# Editing a nanobody against ribosomal protein S6

The target is 30S ribosomal protein S6, a component of the small ribosomal subunit, here from a fungus of uncertain classification. The site lies mainly on its beta strands, where hydrophobic and charged side chains sit close together.

Target sequence: MPFYELVCIARSHLVESNLKDLIRTSATQVLHRGGVVRGFDNWGDKQLPHRVKRHQQYHTNGHYWMMHFDANPLIVQDLSKKLLVDSRVLRHTFVKLGDKLDTVVARPDKSL

Starting nanobody (VHH): DVQLVESGGGLVQAGGSLRLSCAASGFTFSLYRMYWGRQAPGKGREWVSGINVGEGYTAYASSVKGRFTISRDNAKNTLYLQMNNLKPEDTALYYCARTEPPEDDYPGFSFLHWGQGTQVTVSS

All structures and outcomes here are computed rather than measured, with each edit judged by how a model scores the predicted interface. Numbering is sequential along each chain and follows no antibody scheme.

In the starting binder, Arg33 and Tyr35 of the first binding loop, CDR1, meet target Glu5. CDR2 lies against target Trp43 and Lys46, while framework Trp47 covers target Phe3, His68 and Leu97. In CDR3, Gly108 and Ser110 hydrogen-bond, backbone to backbone, with the target strand carrying Phe94 and Lys96. Each variant is made from, and compared with, the current lead: the best design so far.

## Variant 1: F109W

What happens when Phe109 in CDR3 grows to tryptophan?

Prediction: The score is essentially unchanged, and the starting design remains the current lead. Phenylalanine rests against target Tyr4 and Phe94. Tryptophan keeps both and also reaches the target's Val76 and Leu112, but the extra hydrophobic contact brings no evident benefit.

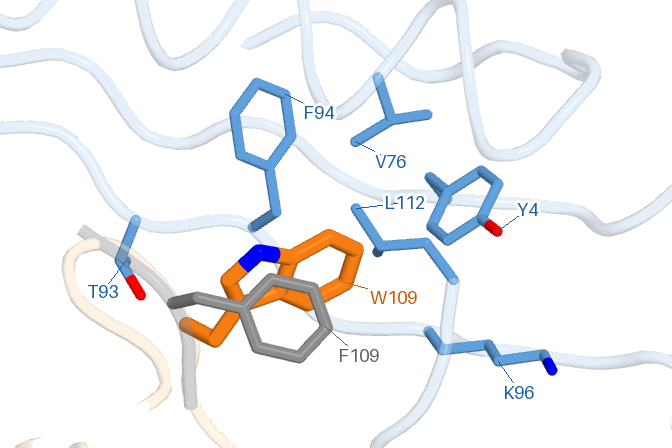
F109W, with the old side chain gray, the new one orange, and target residues including Tyr4, Val76 and Phe94 blue. Only one of the repeated predictions is pictured each time, with dashes for its possible hydrogen bonds; only those that persist from model to model count as bonds in the text.

## Variant 2: P101L

How does leucine compare with proline at CDR3 position 101?

Prediction: The variant outperforms the starting design in silico and becomes the current lead. Neither residue touches the target consistently, but the pose shifts: binder Phe111 gains contact with target Lys96, while binder Arg33 leaves target Val7. Removing proline's backbone constraint may let the loop settle differently.

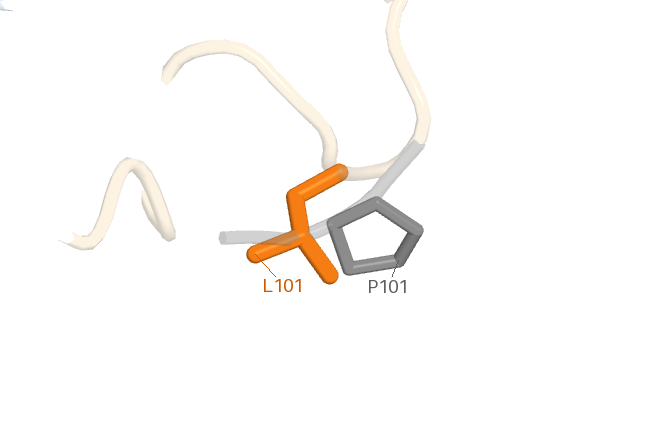
P101L, with the old binder overlaid on the new pose and no target residue near enough to draw.

## Variant 3: Y35R and L112I

What follows from arginine at CDR1 position 35 and isoleucine at CDR3 position 112?

Prediction: Predicted affinity decreases sharply, and neither edit is kept. In the current lead, Tyr35 hydrogen-bonds to target Glu5 and touches Leu97, while binder Leu112 covers target Val95 and Leu97. The variant has no reliable pose. Arginine could in principle pair with glutamate but cannot reproduce a ring's packing, and isoleucine branches differently from leucine. Either edit could be responsible.

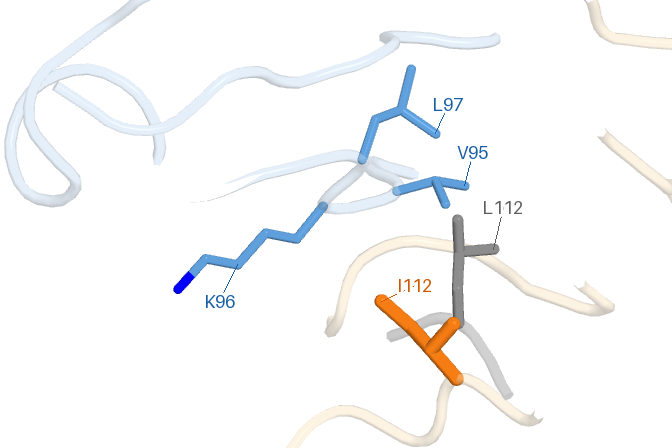
L112I, overlaid on the earlier pose beside target Val95, Lys96 and Leu97.

## Variant 4: D104S and Y106N

How does CDR3 fare with smaller, neutral side chains at 104 and 106?

Prediction: This variant is inferior by the score and is dropped. Binder Asp104 only grazes target His50 and Arg91, and Tyr106 grazes that same arginine. In a shifted pose, Ser104 meets His50 and makes a backbone hydrogen bond to Arg91, while Asn106 lies against Arg91. Framework Arg45 also reaches target Thr103. These added contacts do not explain the decline.

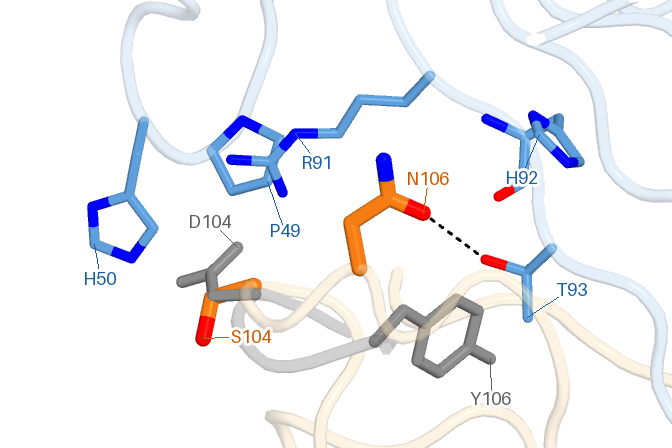
D104S and Y106N near target Pro49, His50 and Arg91.

## Variant 5: R33M and F111W

What if Arg33 in CDR1 becomes methionine and Phe111 in CDR3 becomes tryptophan?

Prediction: The pair is predicted to weaken binding greatly and is discarded. Methionine cannot replace arginine's salt bridge to target Glu5, and tryptophan adds bulk where phenylalanine meets target Lys96. The lost charge is a plausible cause, but the pose is uncertain and the edits are not separated.

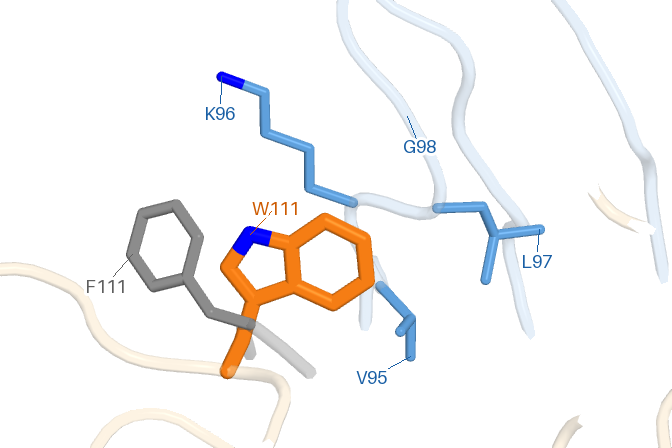
F111W, overlaid on the earlier pose near target Val95, Lys96 and Leu97.

## Variant 6: D105L

What does leucine do in place of Asp105 in CDR3?

Prediction: It underperforms by a wide margin in silico, so the current lead stands. Asp105 has no consistent partner on the target, yet the variant cannot be placed with confidence. The contacts offer no explanation, though an effect on loop shape is possible.

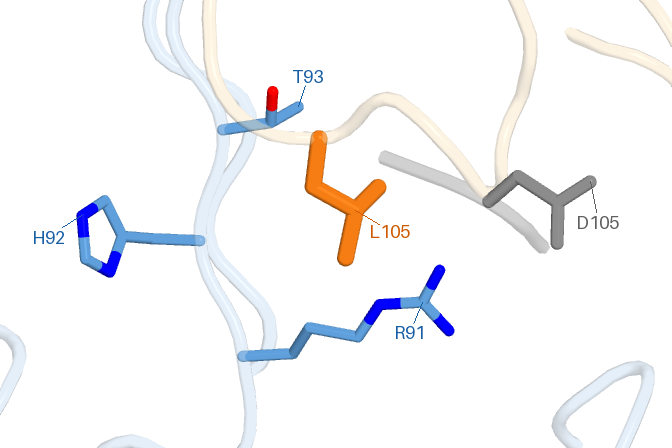
D105L, overlaid on the earlier pose beside target Arg91, His92 and Thr93.

## Variant 7: R33E and Y57R

What comes of reversing the charge at binder position 33 while putting arginine at CDR2 position 57?

Prediction: The result is far inferior by the score and is set aside. No dependable pose emerges. Glu33 would face target Glu5 with a like charge, probably turning attraction into repulsion. The second edit removes a ring that lies against target Trp43 and Lys46, which may also contribute.

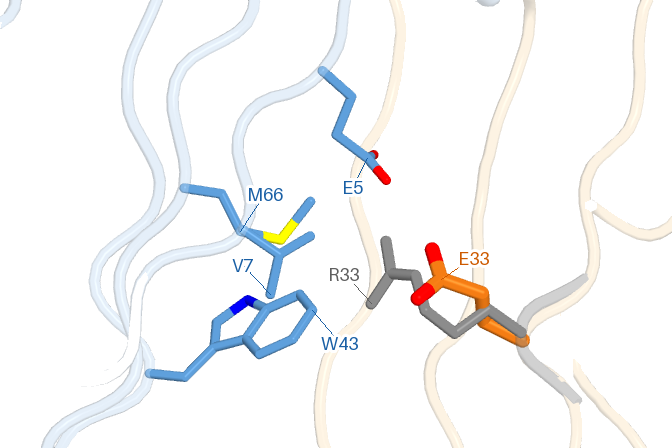
R33E, overlaid on the earlier pose near target Glu5, Val7, Trp43 and Met66.

## Variant 8: L112R

How does arginine compare with the binder's Leu112?

Prediction: Predicted affinity decreases steeply, and leucine stays. It normally sits on target Val95 and Leu97, a hydrophobic patch where burying a long, charged side chain is probably costly. The model finds no convincing placement for the variant.

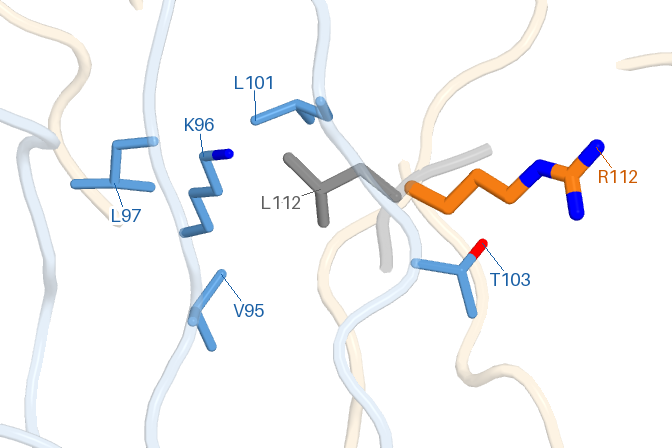
L112R with target Val95, Leu97, Leu101 and Thr103.

## Variant 9: R33Q

What happens with glutamine alone replacing the binder's Arg33?

Prediction: This edit is predicted to weaken binding severely and is not kept. The pose becomes uncertain. Glutamine can form hydrogen bonds, but it is shorter and neutral, so this isolated edit suggests that the charge and reach behind the salt bridge to target Glu5 matter.

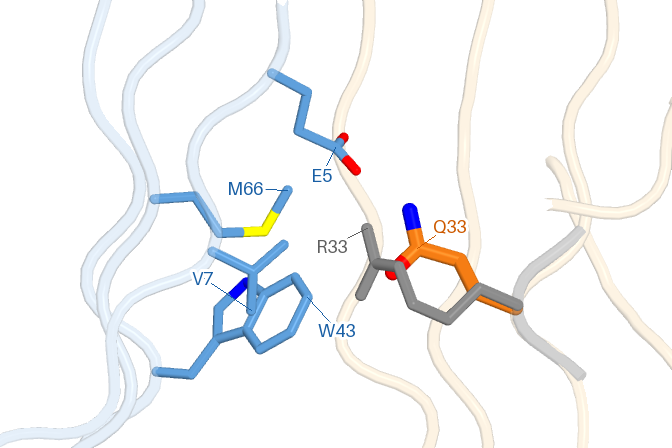
R33Q, overlaid on the earlier pose near target Glu5 and Val7.

## Variant 10: R33M and Y106E

What if methionine at binder position 33 comes with glutamate at 106?

Prediction: The variant heavily underperforms the current lead in silico and is dropped. It gives up the salt bridge to target Glu5 and has no trustworthy pose. Glu106 might be expected to attract target Arg91, which tyrosine only brushes, but any such benefit fails to rescue the pair.

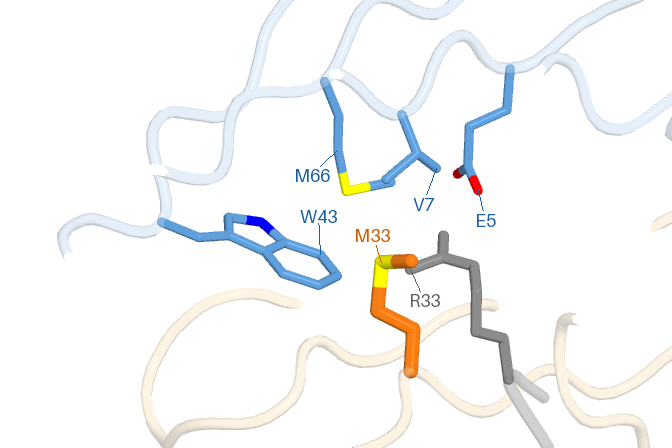
R33M with target Glu5, Val7, Trp43 and Met66.

## Variant 11: Y35H

How does histidine fare in place of the binder's Tyr35?

Prediction: It is markedly inferior by the score, so tyrosine remains. The binder's placement is unresolved. Histidine is aromatic and polar but shorter, so it may be unable to hydrogen-bond with target Glu5 while also resting on target Leu97.

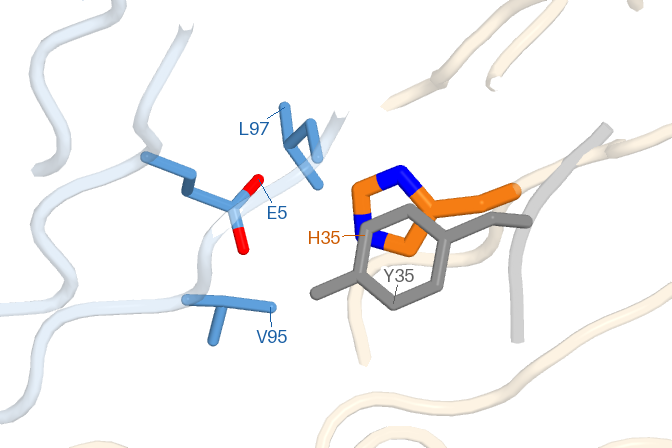
Y35H with target Glu5, Val95 and Leu97.

## Variant 12: Y57H and L112H

What do histidines do at binder positions 57 and 112?

Prediction: Predicted affinity decreases greatly, and both edits are discarded. With no reliable pose, the cause is uncertain. A polar ring may suit target Val95 and Leu97 poorly, consistent with L112R, but disturbed packing between position 57 and target Trp43 and Lys46 could matter too.

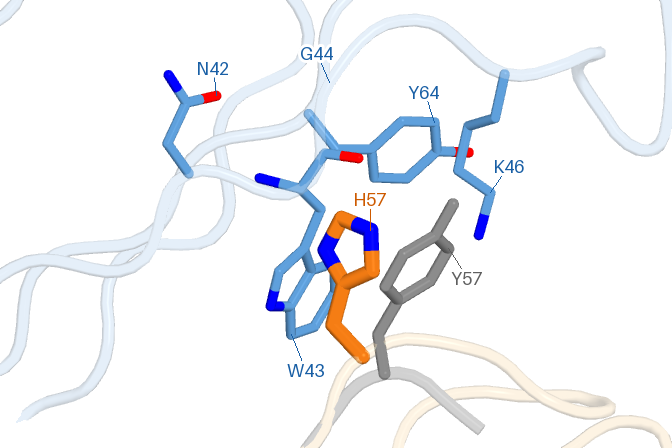
Y57H, overlaid on the earlier pose near target Trp43, Lys46 and Tyr64.

## Variant 13: F109V

What happens when the binder's Phe109 shrinks to valine?

Prediction: The variant roughly matches the current lead in silico and does not replace it. Valine still touches target Tyr4 and Phe94, and a shift in pose returns binder Arg33 to target Val7. Together with F109W, this suggests that position 109 accepts hydrophobic side chains of quite different sizes.

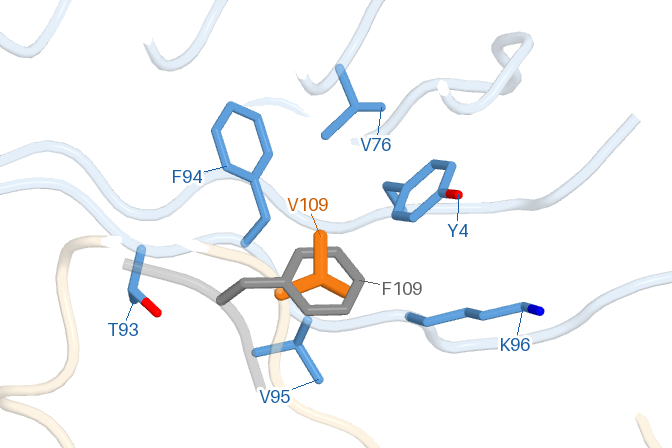
F109V with target Tyr4, Val76 and Phe94.

## Variant 14: Y35F and Y106M

What if binder Tyr35 becomes phenylalanine and Tyr106 becomes methionine?

Prediction: The combination is far inferior by the score and is not adopted. Phenylalanine lacks the hydroxyl that bonds to target Glu5, while methionine replaces a ring in marginal contact with target Arg91. The pose is unreliable, and this variant alone cannot apportion the loss.

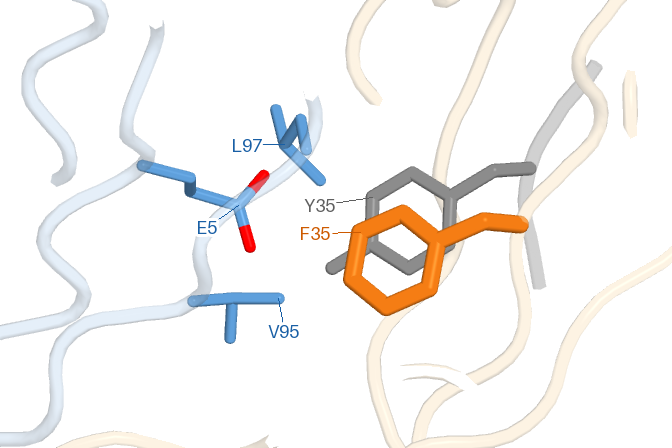
Y35F with target Glu5, Val95 and Leu97.

## Variant 15: Y57L and D105Y

What follows from leucine at CDR2 position 57 and tyrosine at CDR3 position 105?

Prediction: The pair is predicted to strengthen binding, and both edits join P101L in the current lead. Leu57 preserves the packing against target Trp43 and Lys46, so a ring appears unnecessary there. Tyr105 lightly brushes target Arg91 and Thr93, where aspartate has no regular contact, and binder Arg33 regains target Val7. Neither edit can be credited alone. Given D105L, simply removing the charge at 105 is an unlikely explanation.

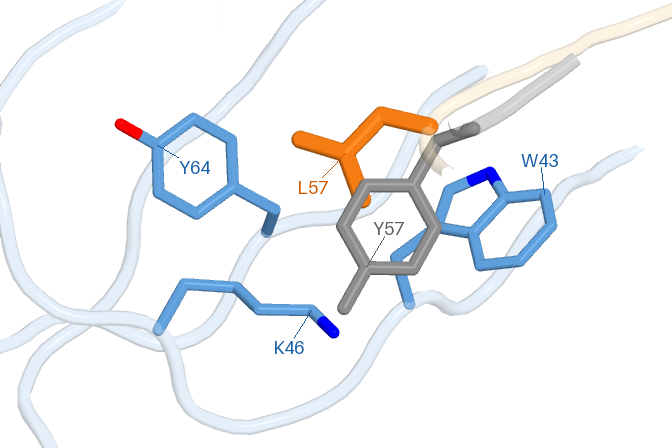
Y57L with target Trp43, Lys46 and Tyr64.

## Variant 16: Y35F

How does phenylalanine at binder position 35 fare as the only edit?

Prediction: It underperforms drastically in silico, and tyrosine is retained. In the current lead, Tyr35 lies against target Glu5, Val95 and Leu97 and hydrogen-bonds to the glutamate. Removing just its hydroxyl leaves no credible pose, which points to that hydrogen bond as an anchor.

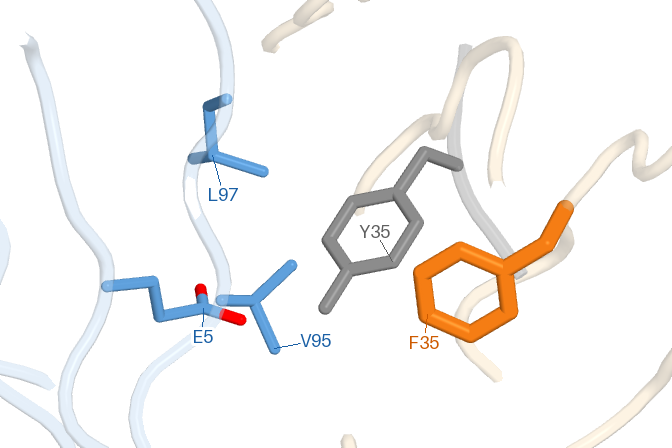
Y35F beside target Glu5, Val95 and Leu97.

## Variant 17: F111E

What does glutamate do in place of Phe111 in CDR3?

Prediction: Predicted affinity holds about level, and the current lead is unchanged. Both side chains rest against target Lys96. Despite the opposite charges, no salt bridge appears, so this position seems tolerant without rewarding a negative charge.

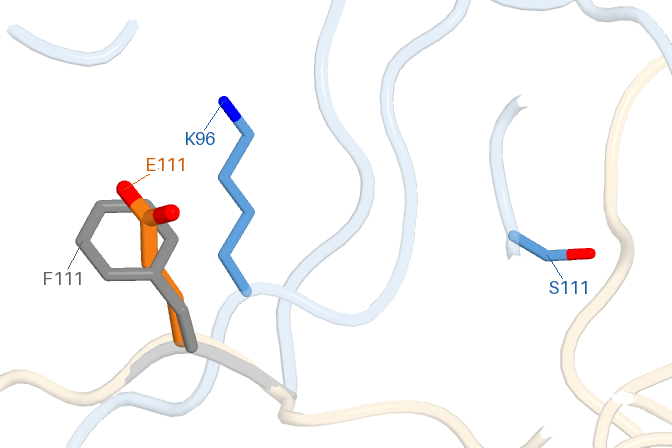
F111E with target Lys96 and Ser111.

## Variant 18: R33W and G56L

What if the binder takes tryptophan at 33 and leucine at CDR2 position 56?

Prediction: Binding is predicted to weaken sharply, and neither edit is kept. No well-defined pose emerges. Tryptophan might cover target Val7 as arginine does, but cannot form a salt bridge with target Glu5. Gly56 has no lasting target contact, though replacing a flexible glycine could also strain the loop.

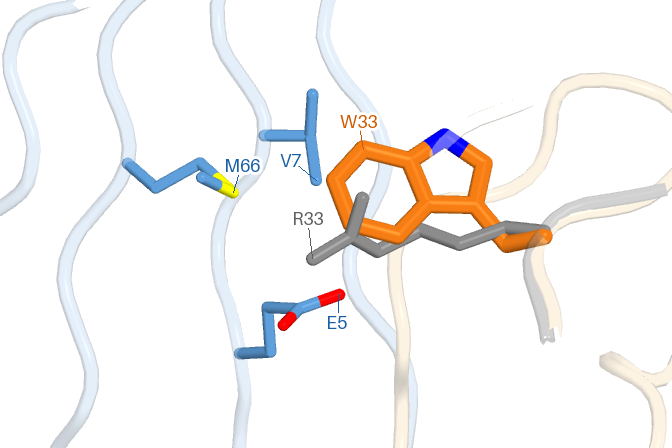
R33W, overlaid on the earlier pose near target Glu5, Val7 and Met66.

## The final design: Y57L, P101L and D105Y

The best design overall is variant 15. It is far superior to the start by the score, and its interface is predicted with confidence.

Final sequence: DVQLVESGGGLVQAGGSLRLSCAASGFTFSLYRMYWGRQAPGKGREWVSGINVGEGLTAYASSVKGRFTISRDNAKNTLYLQMNNLKPEDTALYYCARTELPEDYYPGFSFLHWGQGTQVTVSS

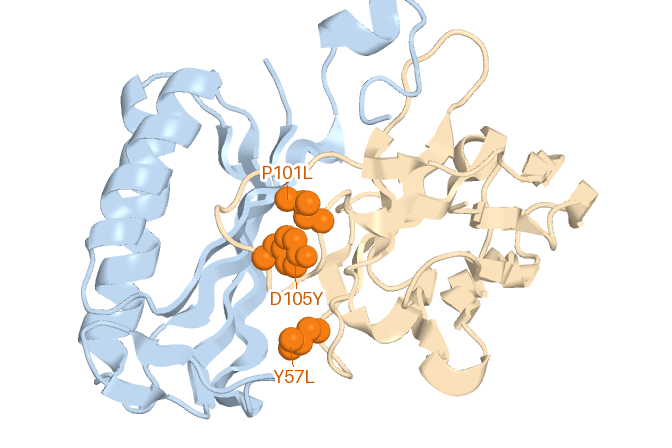
The final complex, with the target pale blue, the binder pale orange, and the Y57L, P101L and D105Y side chains as orange spheres.

## What this target wants from a binder

The predictions favor a binder that meets target Glu5 with both a long, positive side chain, Arg33, and a hydroxyl-bearing ring, Tyr35. They also favor hydrophobic cover for target Val95 and Leu97, particularly from binder Leu112. Binder Trp47 and the backbone hydrogen bonds of Gly108 and Ser110 appear in both the starting and final designs, although no edit tests them.

Elsewhere in the binder, the predictions favor leucine at 101, apparently acting indirectly, and Leu57 against target Trp43 and Lys46 in combination with Tyr105. Position 109 accepts smaller or larger hydrophobic residues, and 111 accepts phenylalanine or glutamate.

They argue against neutralizing or reversing the charge at 33, losing the hydroxyl at 35, placing a positive charge at 112, introducing D105L alone, or combining D104S with Y106N. Added contacts do not by themselves raise predicted affinity, and loop residues that scarcely meet the target can still change it greatly.